Biochemist: The target is a bacterial PPC domain-containing protein.

Target sequence: MKSKKFGDKIVVRIDKGEDVLSILKKVCEDNSIRAGTVQGIGALSKAEIGLIDLKTKQYKTRKLEGIYEVTSLLGNITIMNDEVRLHIHITLSDDDCNTMGGHLFMGEVGVTCEVIITEMDADIGRKLDAELGVNLLDF

Starting minibinder: SRQELARLKADLSGSRGYYAQNERELAAAQEALRTGKSKSDRVEARGRIMRLKEPLEDVGQLVAELERMVAQLERELAQ

Computed backbone of the complex, before any changes:
Amino acid sequence: MKSKKFGDKIVVRIDKGEDVLSILKKVCEDNSIRAGTVQGIGALSKAEIGLIDLKTKQYKTRKLEGIYEVTSLLGNITIMNDEVRLHIHITLSDDDCNTMGGHLFMGEVGVTCEVIITEMDADIGRKLDAELGVNLLDF
Amino acid sequence: SRQELARLKADLSGSRGYYAQNERELAAAQEALRTGKSKSDRVEARGRIMRLKEPLEDVGQLVAELERMVAQLERELAQ
């Protein structure tokens, strides 16, 4: 991977075989980012995406293998339990341009992934809502 | 109420099962990483460990909170 900071923005190139969440978490830690936004495009060779089932409070996920175009990667950066917490949703297209998306649990880069991180000068956390079974933004 | 307690206990039971499932998957991925003979096997095992990080953190917190809520409500109904 390669990254460079330009003002309140960090440009990140995630290389083939690297995991999107692992790299973005490392970049946030290395630059002491506590809050911000994430946006990007690229291509993945493997992904696991999903959504929460509100009845069971469990994630329902799907594993994807093969080259998928990342048409959107959007998320935010917060602090939870004194660590960087990434919340990222992704939209992927296959070779027939069928589109699918969800919460990103894992994404291995297949060609490249190009991400911009925008740092916010803020403290934004997460707080569990036991009725919903999710950690909500806390500010 | 007794109805609310039953609902919380059902949620707790389901969340404990889900947590245990993710723990078993993590243990299996960690074993695969330790015993992996090829780079490809170890890369796959690391990917599975990474995938499990968020569910384990989130569901673990939920289980703990549901345990606290059940205990509190049981104390209130016992008074």
């Amino acid at each position: 991977m390669k990254s460079k900071k330009f003002g309140d923005k960090i440009v990140v190139r995630i290389d083939k075989g690297e995991d999107v969440l692992s790299i973005l978490k490392k970049v946030c830690e290395d630059n002491s980012i506590r809050a911000g936004t994430v946006q990007g495009i690229g291509a993945l060779s493997k992904a696991e995406i999903g959504l929460i089932d509100l009845k069971t409070k469990q994630y329902k996920t799907r594993k994807l293998e093969g080259i998928y175009e990342v048409t959107s990667l959007l998320g935010n950066i917060t602090i939870m339990n004194d660590e960087v917490r990434l919340h990222i949703h992704i939209t992927l297209s296959d070779d027939d341009c069928n589109t699918m998306g969800g919460h990103l649990f894992m994404g291995e880069v297949g060609v490249t992934c190009e991400v911009i991180i925008t740092e916010m000068d803020a403290d934004i956390g997460r707080k569990l809502d036991a009725e919903l079974g999710v950690n909500l933004l806390d500010f | 109420s007794r109805q609310e307690l039953a609902r919380l206990k059902a949620d707790l039971s389901g969340s404990r099962g889900y947590y245990a499932q993710n723990e078993r998957e993590l243990a299996a991925a960690q074993e695969a990483l330790r015993t992996g003979k090829s780079k490809s096997d170890r890369v796959e095992a690391r990917g599975r460990i990474m995938r499990l990080k968020e569910p384990l953190e989130d569901v673990g917190q939920l289980v703990a909170e549901l345990e606290r809520m059940v205990a509190q409500l049981e104390r209130e109904l016992a008074q």

Structural biologist: All structures and binding outcomes here are computational estimates, with no measurement behind them.

Biochemist: The first step makes the binder replacements D11→S and Y18→F in helix 1, and E54→M in helix 2. What happens?

Structural biologist: D11 forms a salt bridge with target K57, Y18 touches target Q58 and Y59, and E54 bonds to target R85 and H103. The modelled interaction gets weaker. The binder cannot be placed reliably, so lost charge pairing is only a possible cause.

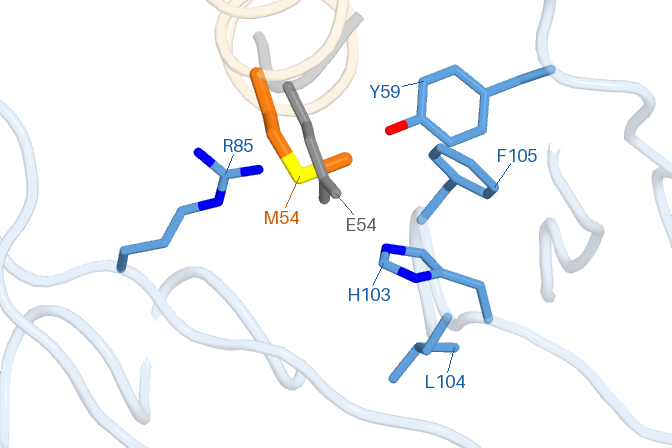
Binder E54→M near target R85 and H103, with the old side chain gray, the new one orange and target residues blue. In every panel, a dashed line is a polar contact in that particular model; the text counts only contacts that most of the models share.

Biochemist: Back on the starting design, what about D11→R, Y19→F and M50→R?

Structural biologist: D11 pairs with target K57, Y19 has no steady partner, and M50 in helix 2 grazes target D19, S22 and F105. The set is predicted to destabilize the complex. Its arrangement is too uncertain to explain why.

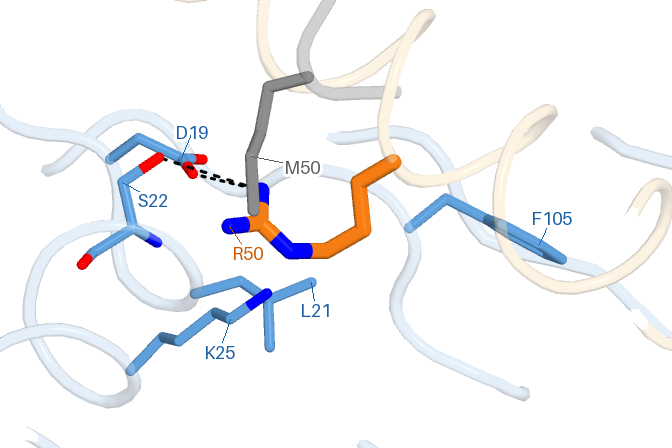
Binder M50→R near target D19, S22 and F105.

Biochemist: And P55→R alone?

Structural biologist: This helix 2 proline rests against target F105. The replacement is predicted to stabilize the complex, giving us the current lead. Arginine only brushes F105, but the binder shifts: its S40, E44 and R48 gain bonds to target E108, K46 and E48 respectively, while its R51 and E54 lose salt bridges. Proline strains helices, so removing it may let this one settle better.

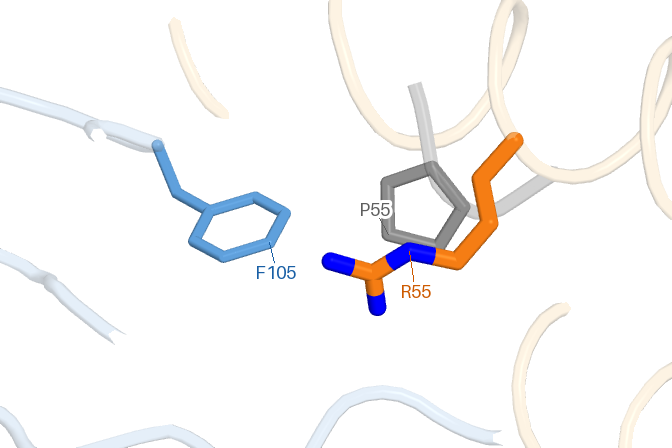
Binder P55→R beside target F105.

Biochemist: On that lead, what do D41→W, R55→G, Q61→W and L62→W do?

Structural biologist: All lie in helix 2. The first three make glancing contacts, while L62 nestles among target K57, L128, A130 and G133. The modelled interaction gets much weaker, with no dependable placement. Bulky tryptophans may crowd the interface, and glycine may loosen the helix.

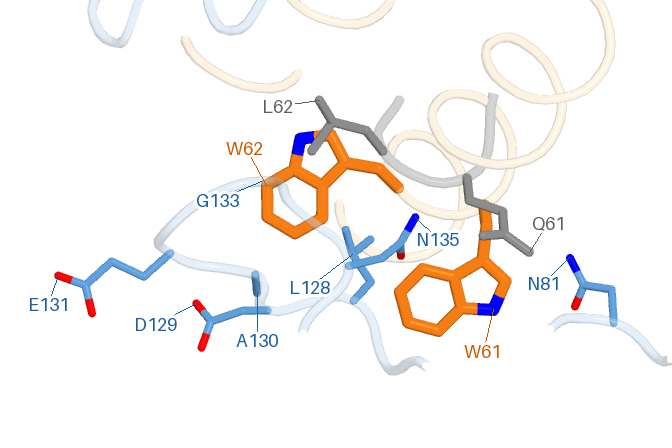
Binder L62→W and Q61→W near target L128, A130 and N135.

Biochemist: What about reversing a charge with E57→K?

Structural biologist: E57, in helix 2, pairs with target R85 but sits near the negative target E83. Predicted stability is about the same, so the lead stays. Lysine pairs with E83 instead, plausibly an even trade.

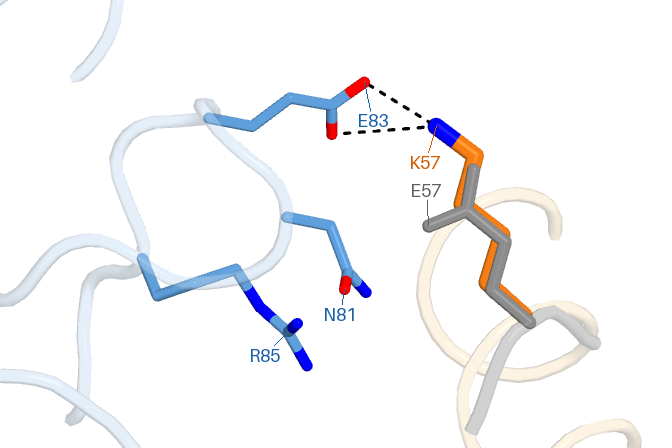
Binder E57→K near target N81, E83 and R85.

Biochemist: Next come D11→S, V43→N, E57→P and Q61→S.

Structural biologist: D11 and E57 pair with target K57 and R85, while V43 and Q61 skim the surface. The modelled interaction weakens. Those salt bridges vanish, as do hydrogen bonds from binder Y18 and S40. Proline may distort helix 2, though its effect is not isolated.

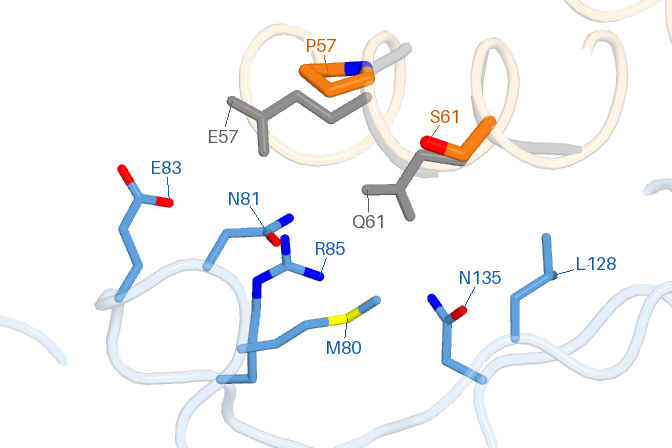
Binder Q61→S and E57→P near target N81, R85 and L128.

Biochemist: How does Q3→E fare?

Structural biologist: Q3, early in helix 1, has no lasting target contact. The modelled interaction is essentially unchanged, and the lead stands. Glutamate finds no partner either, probably being too far away.

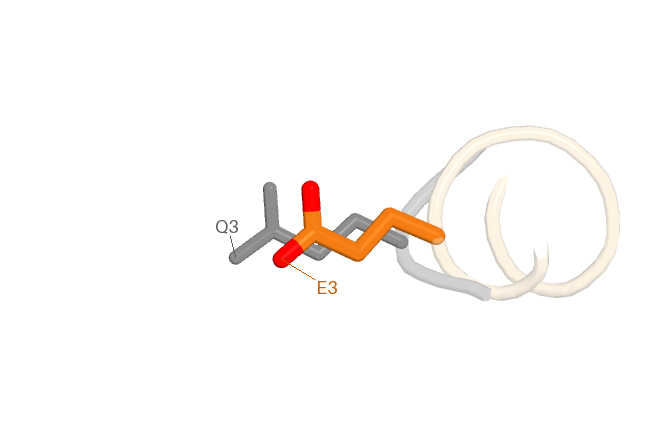
Binder Q3→E, with no target residue close enough to draw.

Biochemist: And E44→Q, E54→I, R55→K and E65→S, along helix 2?

Structural biologist: E44 and E54 form salt bridges with target K46 and K25, R55 grazes target F105, and E65 leans on target L128. These replacements are predicted to destabilize the complex. Q44 hydrogen-bonds to target E108 and I54 still touches target R85, but neutral side chains cannot keep the salt bridges, which may explain the loss.

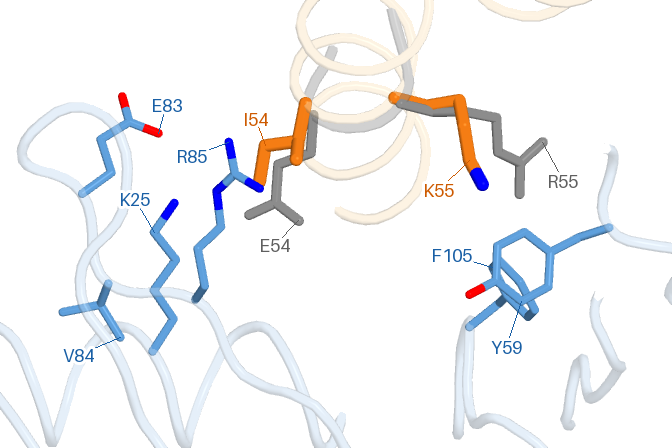
Binder E54→I and R55→K near target K25, R85 and F105.

Biochemist: What follows from E23→Q, G47→A and Q61→N?

Structural biologist: E23 in helix 1 has no steady partner. In helix 2, G47 lightly meets target D19 and S22, and Q61 skims the area around target M80. The modelled interaction gets stronger, and this becomes the current lead. A47 now sits against D19, while Q23 and N61 stay peripheral. Alanine may fill a small gap and steady the helix, but the credit belongs to the set.

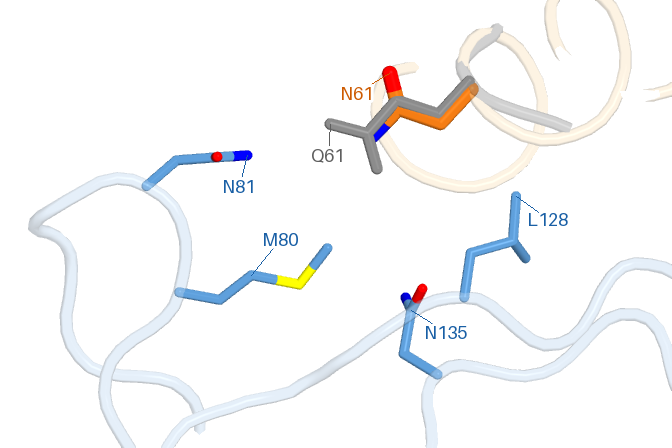
Binder Q61→N near target M80, N81 and L128.

Biochemist: Then N61→L?

Structural biologist: N61 just reaches target M80, N81 and L128. Predicted stability holds level, so asparagine stays. Leucine also makes only light contact, apparently burying too little surface to matter.

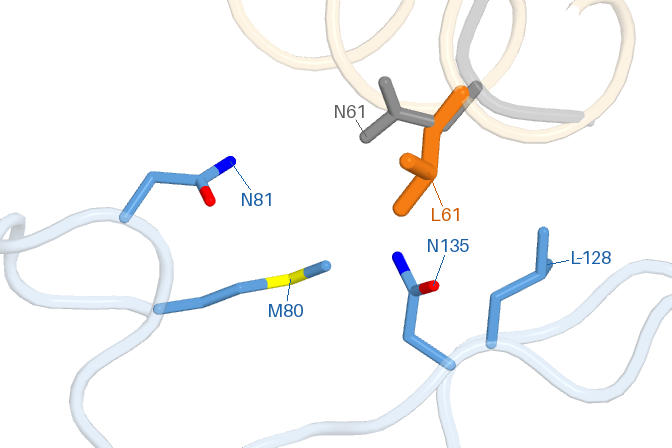
Binder N61→L near target M80 and L128.

Biochemist: What about D11→N, Y18→W, A47→I and R48→K?

Structural biologist: D11 and R48 pair with target K57 and E48, Y18 hydrogen-bonds to the backbone of target Y59, and A47 meets target D19. This step is predicted to destabilize the complex greatly. W18 and I47 keep touching the target, but those salt bridges and the hydrogen bond disappear, and binder M50 leaves target L21 and S22. The larger side chains may hold the surfaces apart.

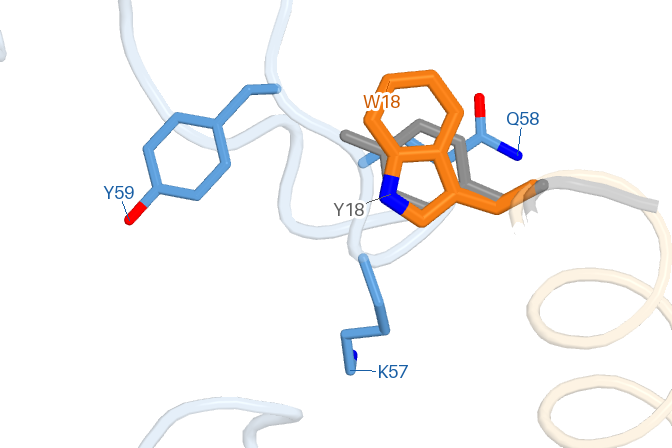
Binder Y18→W near target K57, Q58 and Y59.

Biochemist: And D11→K, R51→F, E54→H and E57→L?

Structural biologist: The three acids pair with target K57, K25 and R85 respectively, and R51 bonds to the backbone of target L104 and F105. The modelled interaction becomes far weaker. K11 finds target E131, F51 lies against F105, and H54 hydrogen-bonds to target K25 and E83. These contacts may not make up for the salt bridges lost from helix 2.

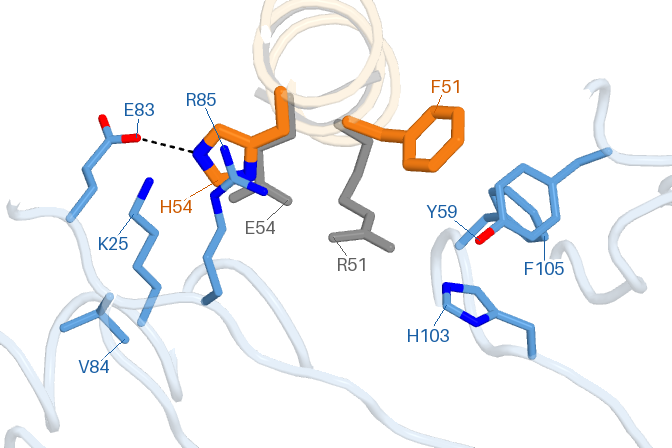
Binder R51→F and E54→H near target K25, R85 and F105.

Biochemist: How do E44→F, E54→Q and L62→V compare with the lead?

Structural biologist: The glutamates pair with target K46 and K25, and L62 occupies the patch around target L128. The complex is predicted to be much less stable. F44 and Q54 keep contact without charge pairing, and the shorter valine no longer reaches target K57 or A130. Both kinds of loss could contribute.

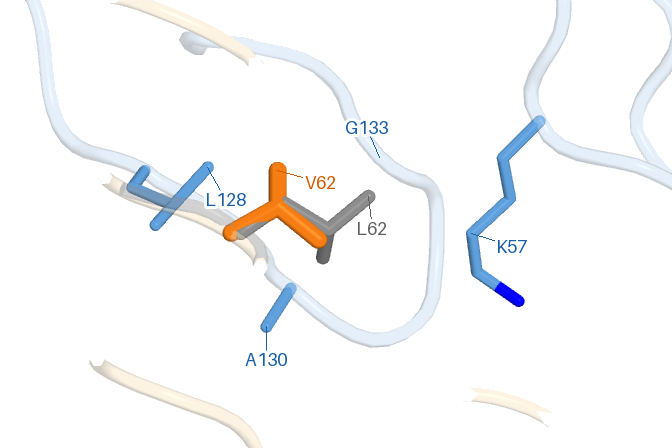
Binder L62→V near target K57, L128, A130 and G133.

Biochemist: What of Y18→M, E44→Q and L62→F?

Structural biologist: Y18 touches target Q58 and Y59, E44 pairs with target K46, and L62 sits in that same patch. The modelled interaction gets weaker. F62 keeps leucine's partners, but the Y59 hydrogen bond and K46 salt bridge go. Losing the charge at binder position 44 is again a suspect.

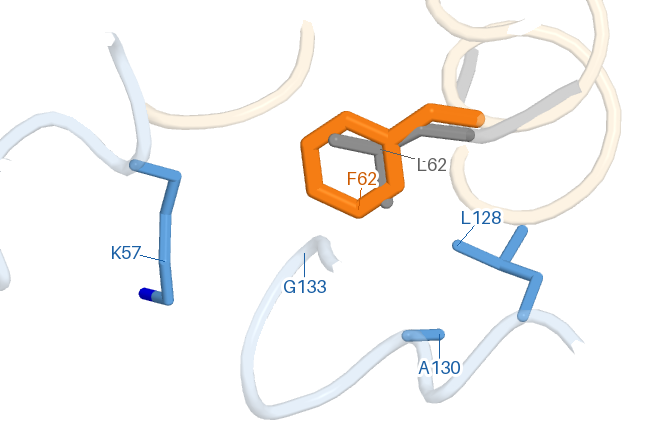
Binder L62→F near target K57, L128, A130 and G133.

Biochemist: And Y18→S by itself?

Structural biologist: The tyrosine lies along target Q58 and bonds to the backbone of target Y59. Predicted stability hardly moves, and the lead keeps tyrosine. Serine hydrogen-bonds to Q58 and the backbone of target K57, while binder Q21 and N22 also reach Q58. That seems to offset the losses, which include binder D11's salt bridge.

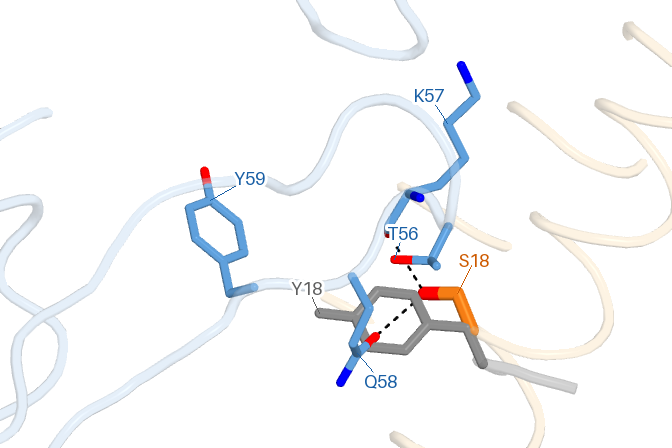
Binder Y18→S near target K57, Q58 and Y59.

Biochemist: What happens with E54→Q, D58→L, E65→D and L66→Y in helix 2?

Structural biologist: E54 pairs with target K25, D58 bonds to target R85 and N135, E65 touches target L128, and L66 has no regular partner. The set is predicted to destabilize the complex severely. No trustworthy arrangement emerges, but removing acids that face positive residues is a plausible cause.

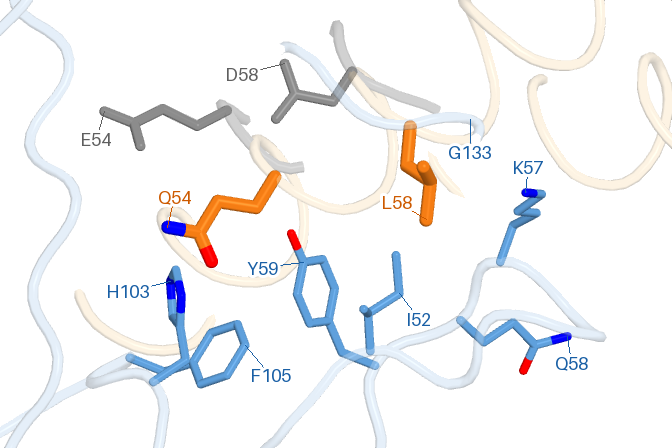
Binder D58→L and E54→Q near target Y59, H103 and F105.

Biochemist: And D11→Y, S15→T, Q21→K and R51→A?

Structural biologist: D11 pairs with target K57, while S15 and Q21, also in helix 1, lack steady contacts. R51 touches target L21 and the backbone of target L104 and F105. This step is predicted to stabilize the complex and becomes the current lead. Y11 lies against K57 and hydrogen-bonds to the backbone of target A130, A51 only brushes F105, and T15 and K21 stay free. Tyrosine's broad ring may more than repay the salt bridge, though no replacement is isolated.

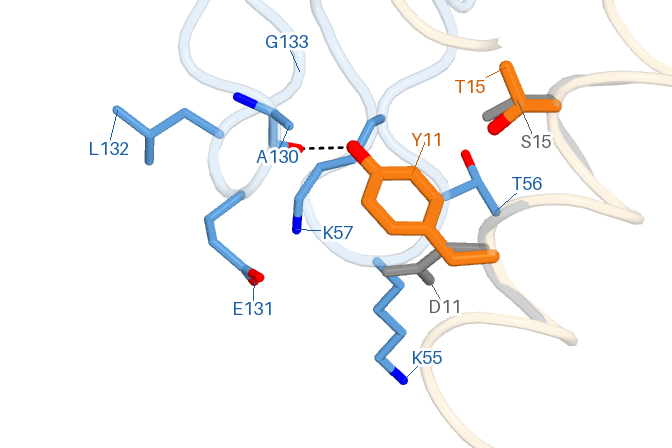
Binder D11→Y and S15→T near target K57, A130 and E131.

Biochemist: Which design is best overall?

Structural biologist: That one, with a modelled interaction far stronger than at the start. It carries D11→Y, S15→T, Q21→K, E23→Q, G47→A, R51→A, P55→R and Q61→N.

Final sequence: SRQELARLKAYLSGTRGYYAKNQRELAAAQEALRTGKSKSDRVEARARIMALKERLEDVGNLVAELERMVAQLERELAQ

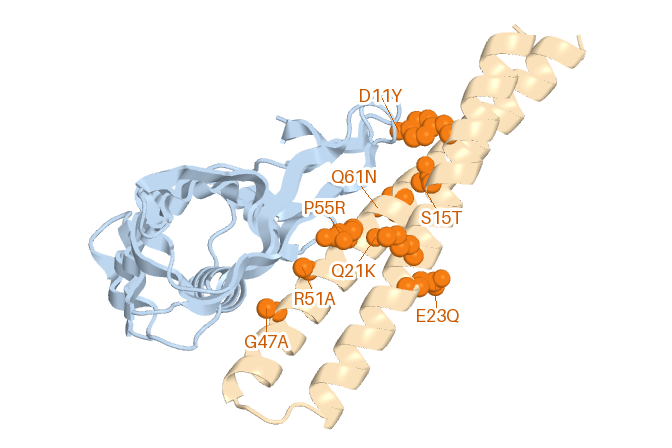
The whole final complex, with the target pale blue, the binder pale orange and side chains that differ from the start as orange spheres.

Biochemist: So what does this target want from a binder?

Structural biologist: The predictions favor a helix 2 that matches the target's charges: binder E54, E57 and D58 around target R85, binder D41 and E44 at target K46, and binder R48 at target E48. Every set replacing E44 or E54 fares worse, although neither is changed alone, while position 57 tolerates lysine.

For close fit, they favor a small alanine at binder position 47 against target D19, methionine at 50 against target L21 and S22, and leucine at 62 against target L128 and A130. On helix 1, the favored design has tyrosine at 11, and either tyrosine or serine can bond to the target backbone from 18. Binder positions 3 and 61 tolerate the single replacements tried.

The predictions argue against proline in helix 2, stripping its acids, and adding several bulky side chains at once, though those lessons rest mostly on combined replacements.